Minibinder replacements against a Vibrio GNAT family N-acetyltransferase

Target sequence: MDIEVVSHPSKQDTDSVLDGIKEYNAPHFPDQDLIPLSVFVRDSQNNVIAGLNAELFTTSLMINHLWVSSDLRGNDVGTKLIAKVESEALVRGVTDIYLDTYSFQALGFYQKLGFKVVGEFSDYPIKGVNKHFLQKSL

Starting binder, 83 residues: GLEEAVKRFKKVARRLRRETKSERDKETLKEVLELVEAAVKAAGNMREFLARSLEFGIEQLEKGKVRTVKATMEAVLKRAEAQ

Here is the predicted structure of the unmutated complex.
């Protein structure tokens, strides 16, 4: 057995590992496809000036990104984005919404919206920064 | 509206049930049809919500995601009954 460390692996090789774990996971899930779902705010020029990117996985919605342009701050845009995606999530049979956020970001904002911290990485990715994992049941 | 969405959903689910060779999928699709009936009975003032849920369910059924549709319809029914 030859164990090799590779710094810049090919997509084919990394996909072989991913496919192996997907096969292992298959009997535990009905499917493993993630369905993208996004909410956007656009200006009059059709530019995205705030938004939320999420992925639906069975009855779970993972929010990957939430961003609001500095020009829109103070107008509850983040709250409205969360409310909009929650409404759509309910329609799609979602039971729980998940996200992660760093200690220097807006943890309090999510807590006010009913998200609860369910876990944490300490000193990730560097000392002094924590990563919080949050969940909201709908 | 809801009546059209129900009719279309049942048409797709029944077709998939006839066509599949998977005994598990046949039973799951039977359960899905029962869940739709229960959700319609429980809909009350949630008719638009349910119609939209069924449209999403049709989309997922067309992609063959039978067990996922069962799970999401269970969640939808639970919400309708909680009203």
């Amino acid at each position: 057995m030859d164990i090799e460390v590779v710094s810049h692996p090919s997509k084919q090789d990394t996909d072989s590992v991913l496919d192996g774990i997907k096969e292992y996971n298959a009997p535990h899930f009905p499917d493993q496809d993630l369905i993208p779902l996004s909410v956007f705010v656009r200006d009059s020029q059709n530019n995205v000036i705030a938004g939320l990117n999420a992925e639906l996985f069975t009855t779970s919605l993972m929010i990957n990104h939430l961003w609001v342009s500095s020009d829109l701050r103070g107008n509850d845009v983040g709250t409205k984005l969360i409310a909009k995606v929650e409404s759509e999530a309910l329609v799609r049979g979602v039971t729980d919404i998940y996200l992660d956020t760093y200690s220097f970001q807006a943890l309090g904002f999510y807590q006010k919206l009913g998200f609860k911290v369910v876990g944490e990485f300490s000193d990730y990715p560097i000392k002094g920064v924590n990563k919080h994992f949050l969940q909201k049941s709908l | 509206g809801l009546e059209e969405a129900v009719k279309r959903f049942k048409k797709v689910a029944r077709r998939l049930r006839r066509e599949t060779k998977s005994e598990r999928d046949k039973e799951t699709l039977k359960e899905v049809l029962e869940l739709v009936e229960a959700a319609v009975k429980a809909a009350g003032n949630m008719r638009e919500f349910l119609a939209r849920s069924l449209e999403f369910g049709i989309e997922q059924l067309e992609k063959g995601k039978v067990r996922t549709v069962k799970a999401t319809m269970e969640a939808v029914l639970k919400r309708a009954e909680a009203q």

The site spans two neighbouring patches on the acetyltransferase. At one, binder helix 3 lays F49, R52, S53 and F56 against the target helix carrying E88, L90, V91 and R92, with F56 also reaching target strand residue L56. Binder helix 4 crosses the following loop, at target G93 and V94, with T72, A75 and R79. At the other, binder K65, R67 and T68 meet the target's loop residues P30, D31, D33 and T58.

All structures and outcomes here are computed, and none comes from an assay. Each mutant is built on, and compared with, the best design so far.

1. F56A+A75P+R79P is predicted to bind far more weakly, and no reliable pose emerges. Alanine cannot fill the space F56 occupies against target L56 and R92. The two prolines probably distort helix 4 where it meets target L90, G93 and V94.

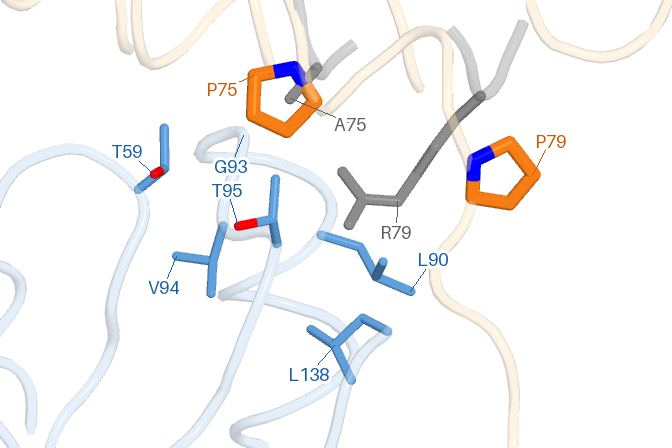
R79P and A75P, overlaid on the earlier pose near target L90, G93 and V94, with old side chains gray, new ones orange and target residues blue. These views use one predicted model apiece and draw its polar contacts as dashes; some don't hold up in repeat predictions, and the text doesn't count them.

2. With F56Q+T72S+V76Q, predicted affinity is much lower. The model cannot place the binder with confidence. Glutamine replaces the ring lying on target L56 and R92, serine offers target G93 less surface, and Q76 brings a polar group near target L90 and V91. Lost nonpolar packing is a plausible cause.

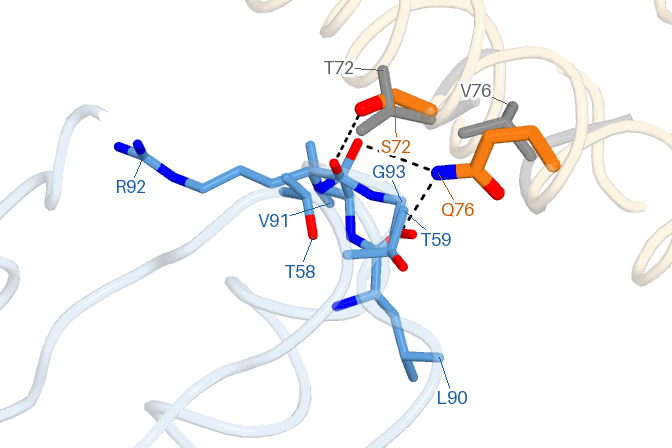
V76Q and T72S beside target L90, V91, R92 and G93.

3. T68S+T72Q is a better predicted binder and becomes the best design so far. S68 keeps the hydrogen bond to target D31 and adds one through its backbone. Where T72 reaches only target G93, the longer Q72 also packs against target T58 and R92 and hydrogen-bonds to the T58 backbone. These gains seem to outweigh the loss of binder R79's bond to target V94 and the new proximity of two positive charges, binder R52 and target R92.

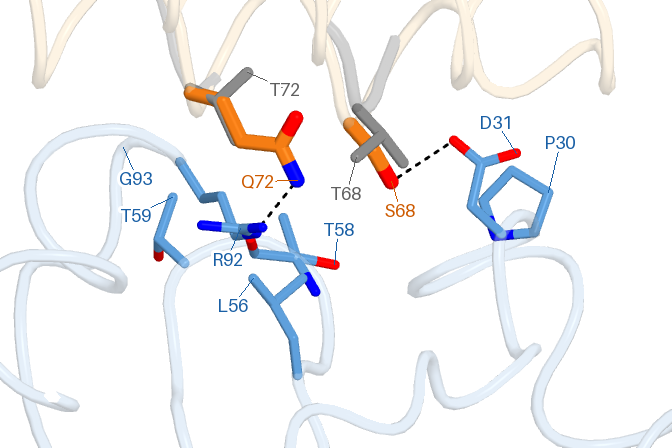
T72Q and T68S with target D31, T58, R92 and G93.

4. F49L+Q72R leaves predicted affinity about the same and is not kept. L49 holds on to target V91 but no longer reaches L90. R72 preserves the bond to the target T58 backbone and trades packing on R92 and G93 for L56, so a second long hydrogen-bond donor appears to fit here.

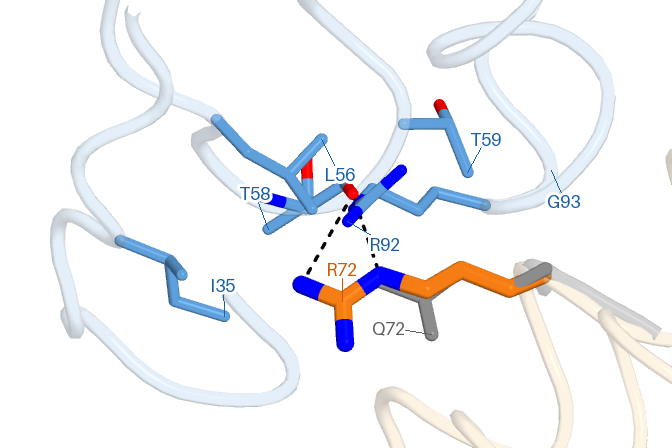
Q72R among target L56, T58, R92 and G93.

5. F56Y+R67K+R79Q is expected to hurt badly. K67 and Q79 still touch target P30 and L90, respectively. Y56, however, retains only target R92, losing I35 and L56, and binder Q72 stops packing on target T58. The added hydroxyl may suit this nonpolar spot poorly, though it is not tested alone.

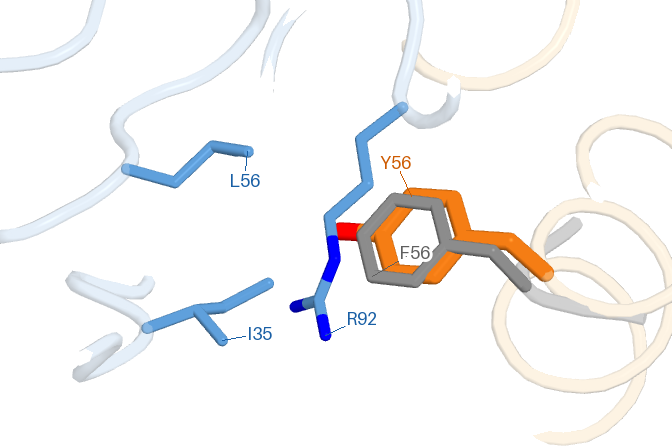
F56Y next to target I35, L56 and R92.

6. For L16A+S68F+A80L, predicted binding is essentially unchanged, and the mutant is set aside. Binder positions 16 and 80 make no lasting target contact. F68 exchanges hydrogen bonds to target D31 for packing on D31, L56 and T58. Binder Q72 loses its hold on target T58, while binder K65 gains a salt bridge to D31 and R67 bonds to the F29 backbone. The gains and losses may cancel.

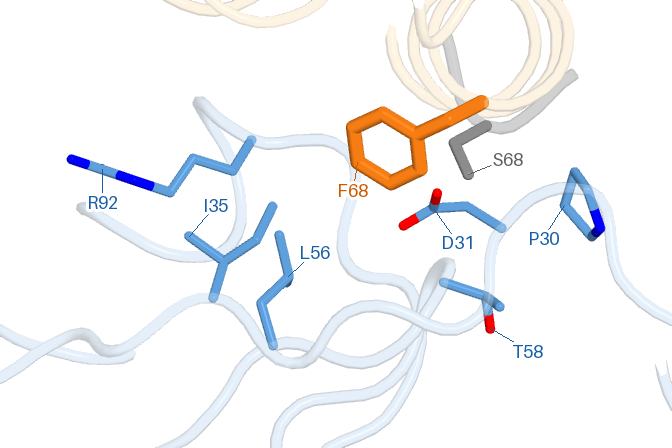
S68F with target D31, L56 and T58.

7. S53E+Q60M is a far poorer predicted binder, with no dependable pose. The small S53 hydrogen-bonds to the target V91 backbone, whereas glutamate is bulkier and cannot donate to a carbonyl. Binder Q60 only grazes target I35, which makes S53E the likelier cause.

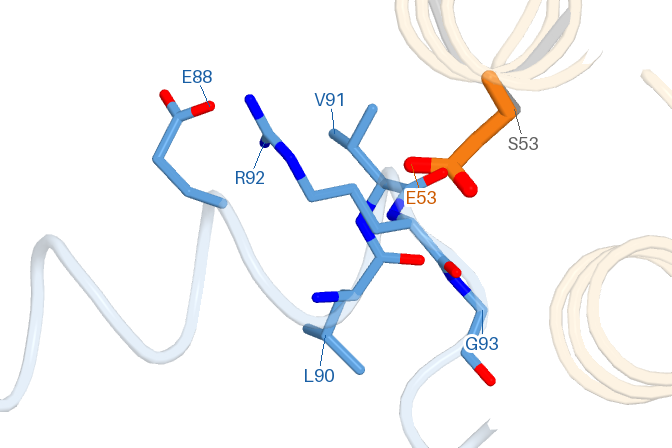
S53E, overlaid on the earlier pose near target E88, V91 and R92.

8. Predicted affinity is far lower with R52Y+S68H+A75Y. No trustworthy complex is modelled. Y52 cannot form arginine's salt bridge to target E88, and H68 replaces a serine bonded to target D31. Y75 puts a large ring where alanine sits against target G93, so crowding is one possibility.

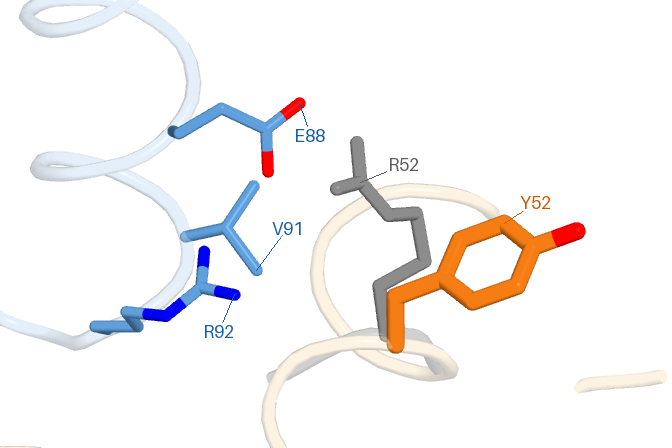
R52Y, overlaid on the earlier pose near target E88, V91 and R92.

9. M46R+E81R makes no appreciable difference to predicted affinity and is not carried forward. Neither binder position touches the target consistently, before or after, and the extra positive charge brings no evident benefit.

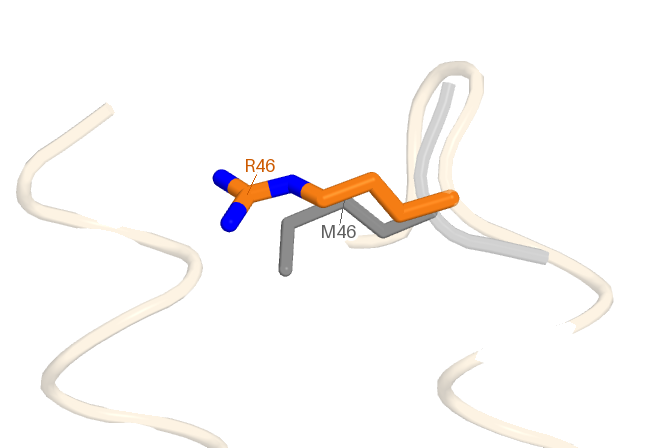
M46R, with no target residue close enough to draw.

10. G64R+V66R+S68R is predicted to bind more weakly. R64 and R66 find no stable partner. R68 forms a salt bridge with target D31, packs on I35 and bonds to the D33 backbone, but binder Q72 loses both its packing and its hydrogen bond at target T58. That loss also occurs in mutant 6, suggesting that bulk at 68 displaces Q72, though it cannot alone explain this decline.

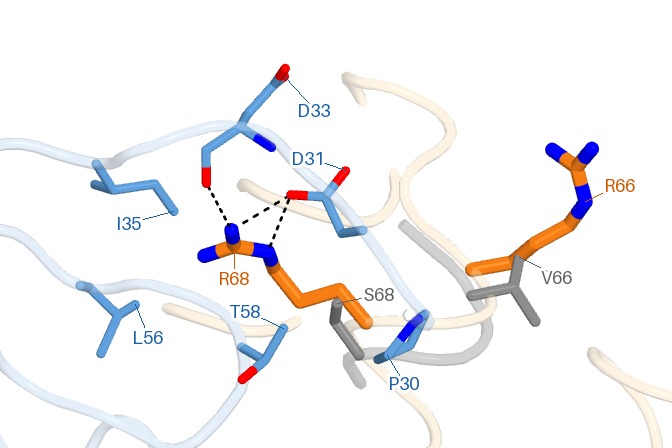
S68R and V66R near target D31, D33, I35 and T58.

11. R67N+A71W is predicted to bind about as tightly, so the best design so far stands. N67 stays on target P30 and adds a backbone hydrogen bond to D31. W71 packs on target F29 and T58, where alanine scarcely reaches. Binder Q72 no longer packs on T58, which may offset the gain.

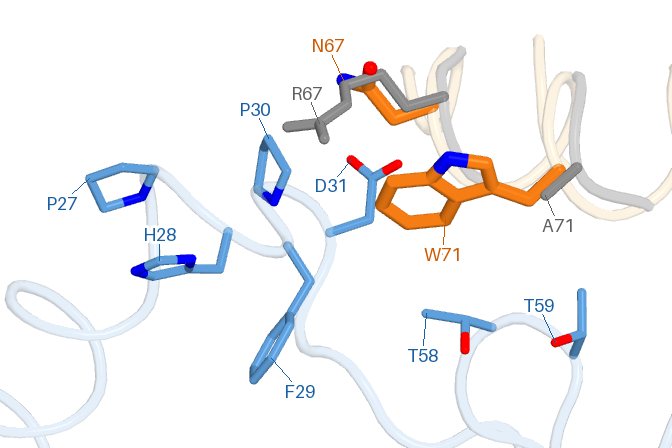
R67N and A71W with target F29, P30, D31 and T58.

12. R52L+K65M+R67F is predicted to bind more tightly and becomes the best design so far. F67 extends arginine's contact with target P30 to F29 and T58, and its backbone bonds to D31. M65 keeps target D31 and moves from D33 to the nonpolar I35. L52 gives up the salt bridge to target E88 and most contact with V91, but removes the positive charge beside R92.

Binder Q60 now packs on target I35, the V66 backbone bonds to D31, and R79 bonds to the L90 backbone. Closer nonpolar packing and less repulsion could both contribute, and no single replacement can be credited.

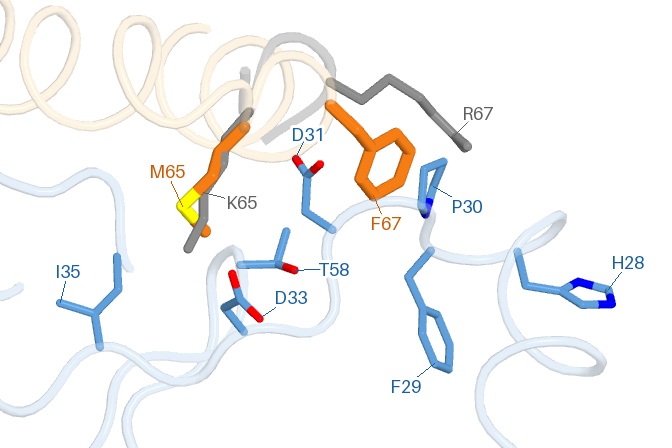
R67F and K65M against target F29, P30, D31, I35 and T58.

13. F67W+Q72E+R79Y is expected to hurt greatly, and the binder's placement becomes uncertain. Neither E72 nor Y79 is likely to reproduce the hydrogen bonds that Q72 and R79 make to the target backbone at T58, L90 and V94. Tryptophan may also be too large for the site beside target F29 and P30.

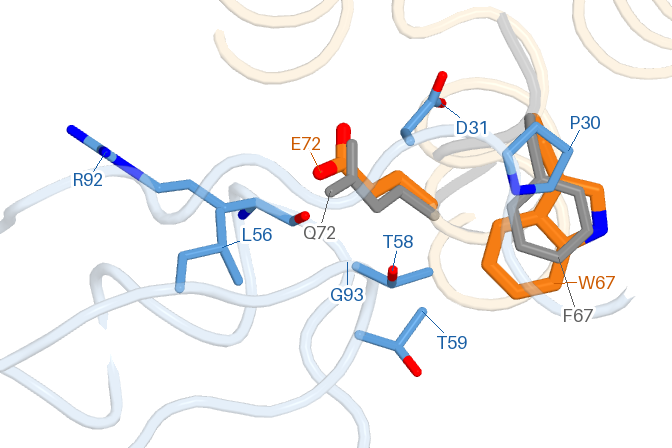
Q72E and F67W, overlaid on the earlier pose near target P30, D31, T58 and R92.

14. With F67R+A75V, predicted affinity is lower. R67 packs on target P30 and bonds to its backbone, but lacks the ring's contacts with F29 and T58. The backbone bonds from binder 66 and 67 to target D31 disappear too. V75 adds target T95 to its contact with G93, while binder Q72 loses G93.

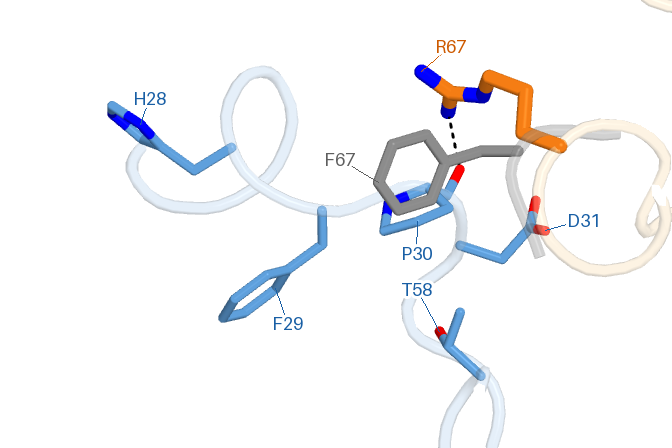
F67R beside target F29, P30, D31 and T58.

15. Q60E+Q72V is predicted to bind much more weakly and yields no convincing pose. Valine is short and has no side-chain donor for the target T58 backbone. E60 places a negative charge by target I35, close in sequence to the acidic D31 and D33. Either could be responsible.

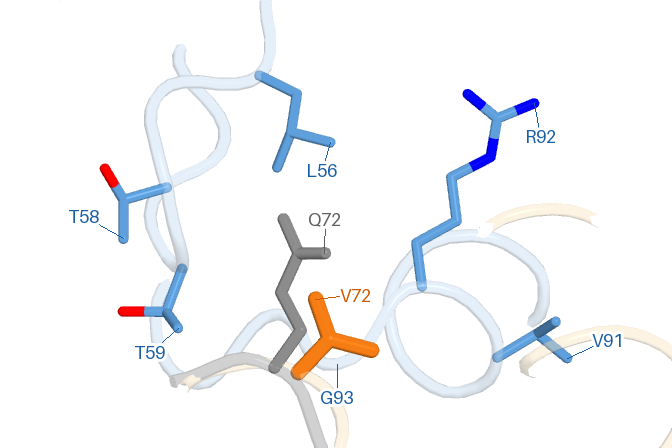
Q72V, overlaid on the earlier pose near target T58, R92 and G93.

16. F56D+M65E+R79I is a much poorer predicted binder. Its position on the target is unresolved. Aspartate removes the ring from target L56 and R92, E65 probably repels target D31, and the I79 side chain cannot hydrogen-bond to the target backbone at L90 or V94.

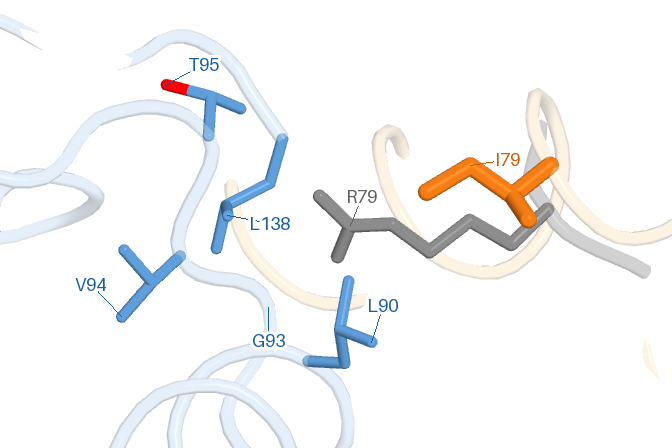
R79I, overlaid on the earlier pose near target L90, G93 and V94.

17. F67R+Q72R is expected to hurt. R72 keeps all of glutamine's contacts with target T58, R92 and G93. R67 again reaches only target P30, binder V66 loses its bond to D31, and binder M65 shifts from I35 to D33. Together with mutant 14, this points to the loss of F67 as the likely cause.

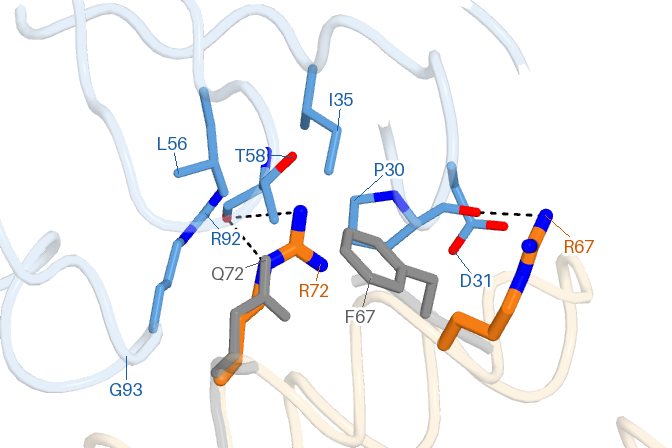
Q72R and F67R with target P30, D31, T58, R92 and G93.

The best design overall is mutant 12, which carries R52L+K65M+R67F+T68S+T72Q relative to the start. Its predicted affinity is far higher than the starting binder's, and its interface is modelled with confidence.

Final sequence: GLEEAVKRFKKVARRLRRETKSERDKETLKEVLELVEAAVKAAGNMREFLALSLEFGIEQLEKGMVFSVKAQMEAVLKRAEAQ

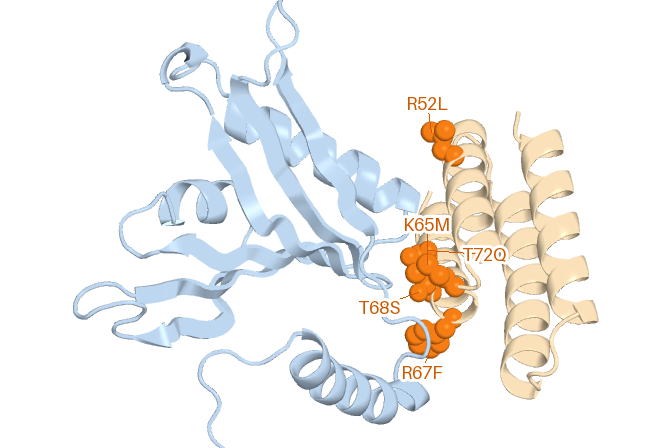
The final complex, with the target pale blue, the binder pale orange and side chains that differ from the start shown as orange spheres.

The predictions favor a binder that combines nonpolar packing with hydrogen bonds to the target's backbone. On helix 3, they favor phenylalanine at 56 against target L56 and R92, serine at 53 for the V91 backbone, and a hydrophobic residue at 49 over V91. The salt bridge to target E88 appears dispensable.

At the target's F29 to I35 stretch, the preferred binder has Q60 and M65 on I35, F67 across F29, P30 and T58, and a small S68, with the backbone of 66 to 68 bonded to D31. Further along helix 4, it has a long donor at 72 for the target T58 backbone (glutamine, with arginine apparently tolerated), a small residue at 75 over G93, and arginine at 79 for the L90 and V94 backbone.

The predictions argue against prolines in helix 4, new acidic residues at the interface, a return to arginine at 67, and replacing F56 or R79. Every mutant lacking either of those last two is predicted to bind far more weakly, although each carries other replacements as well.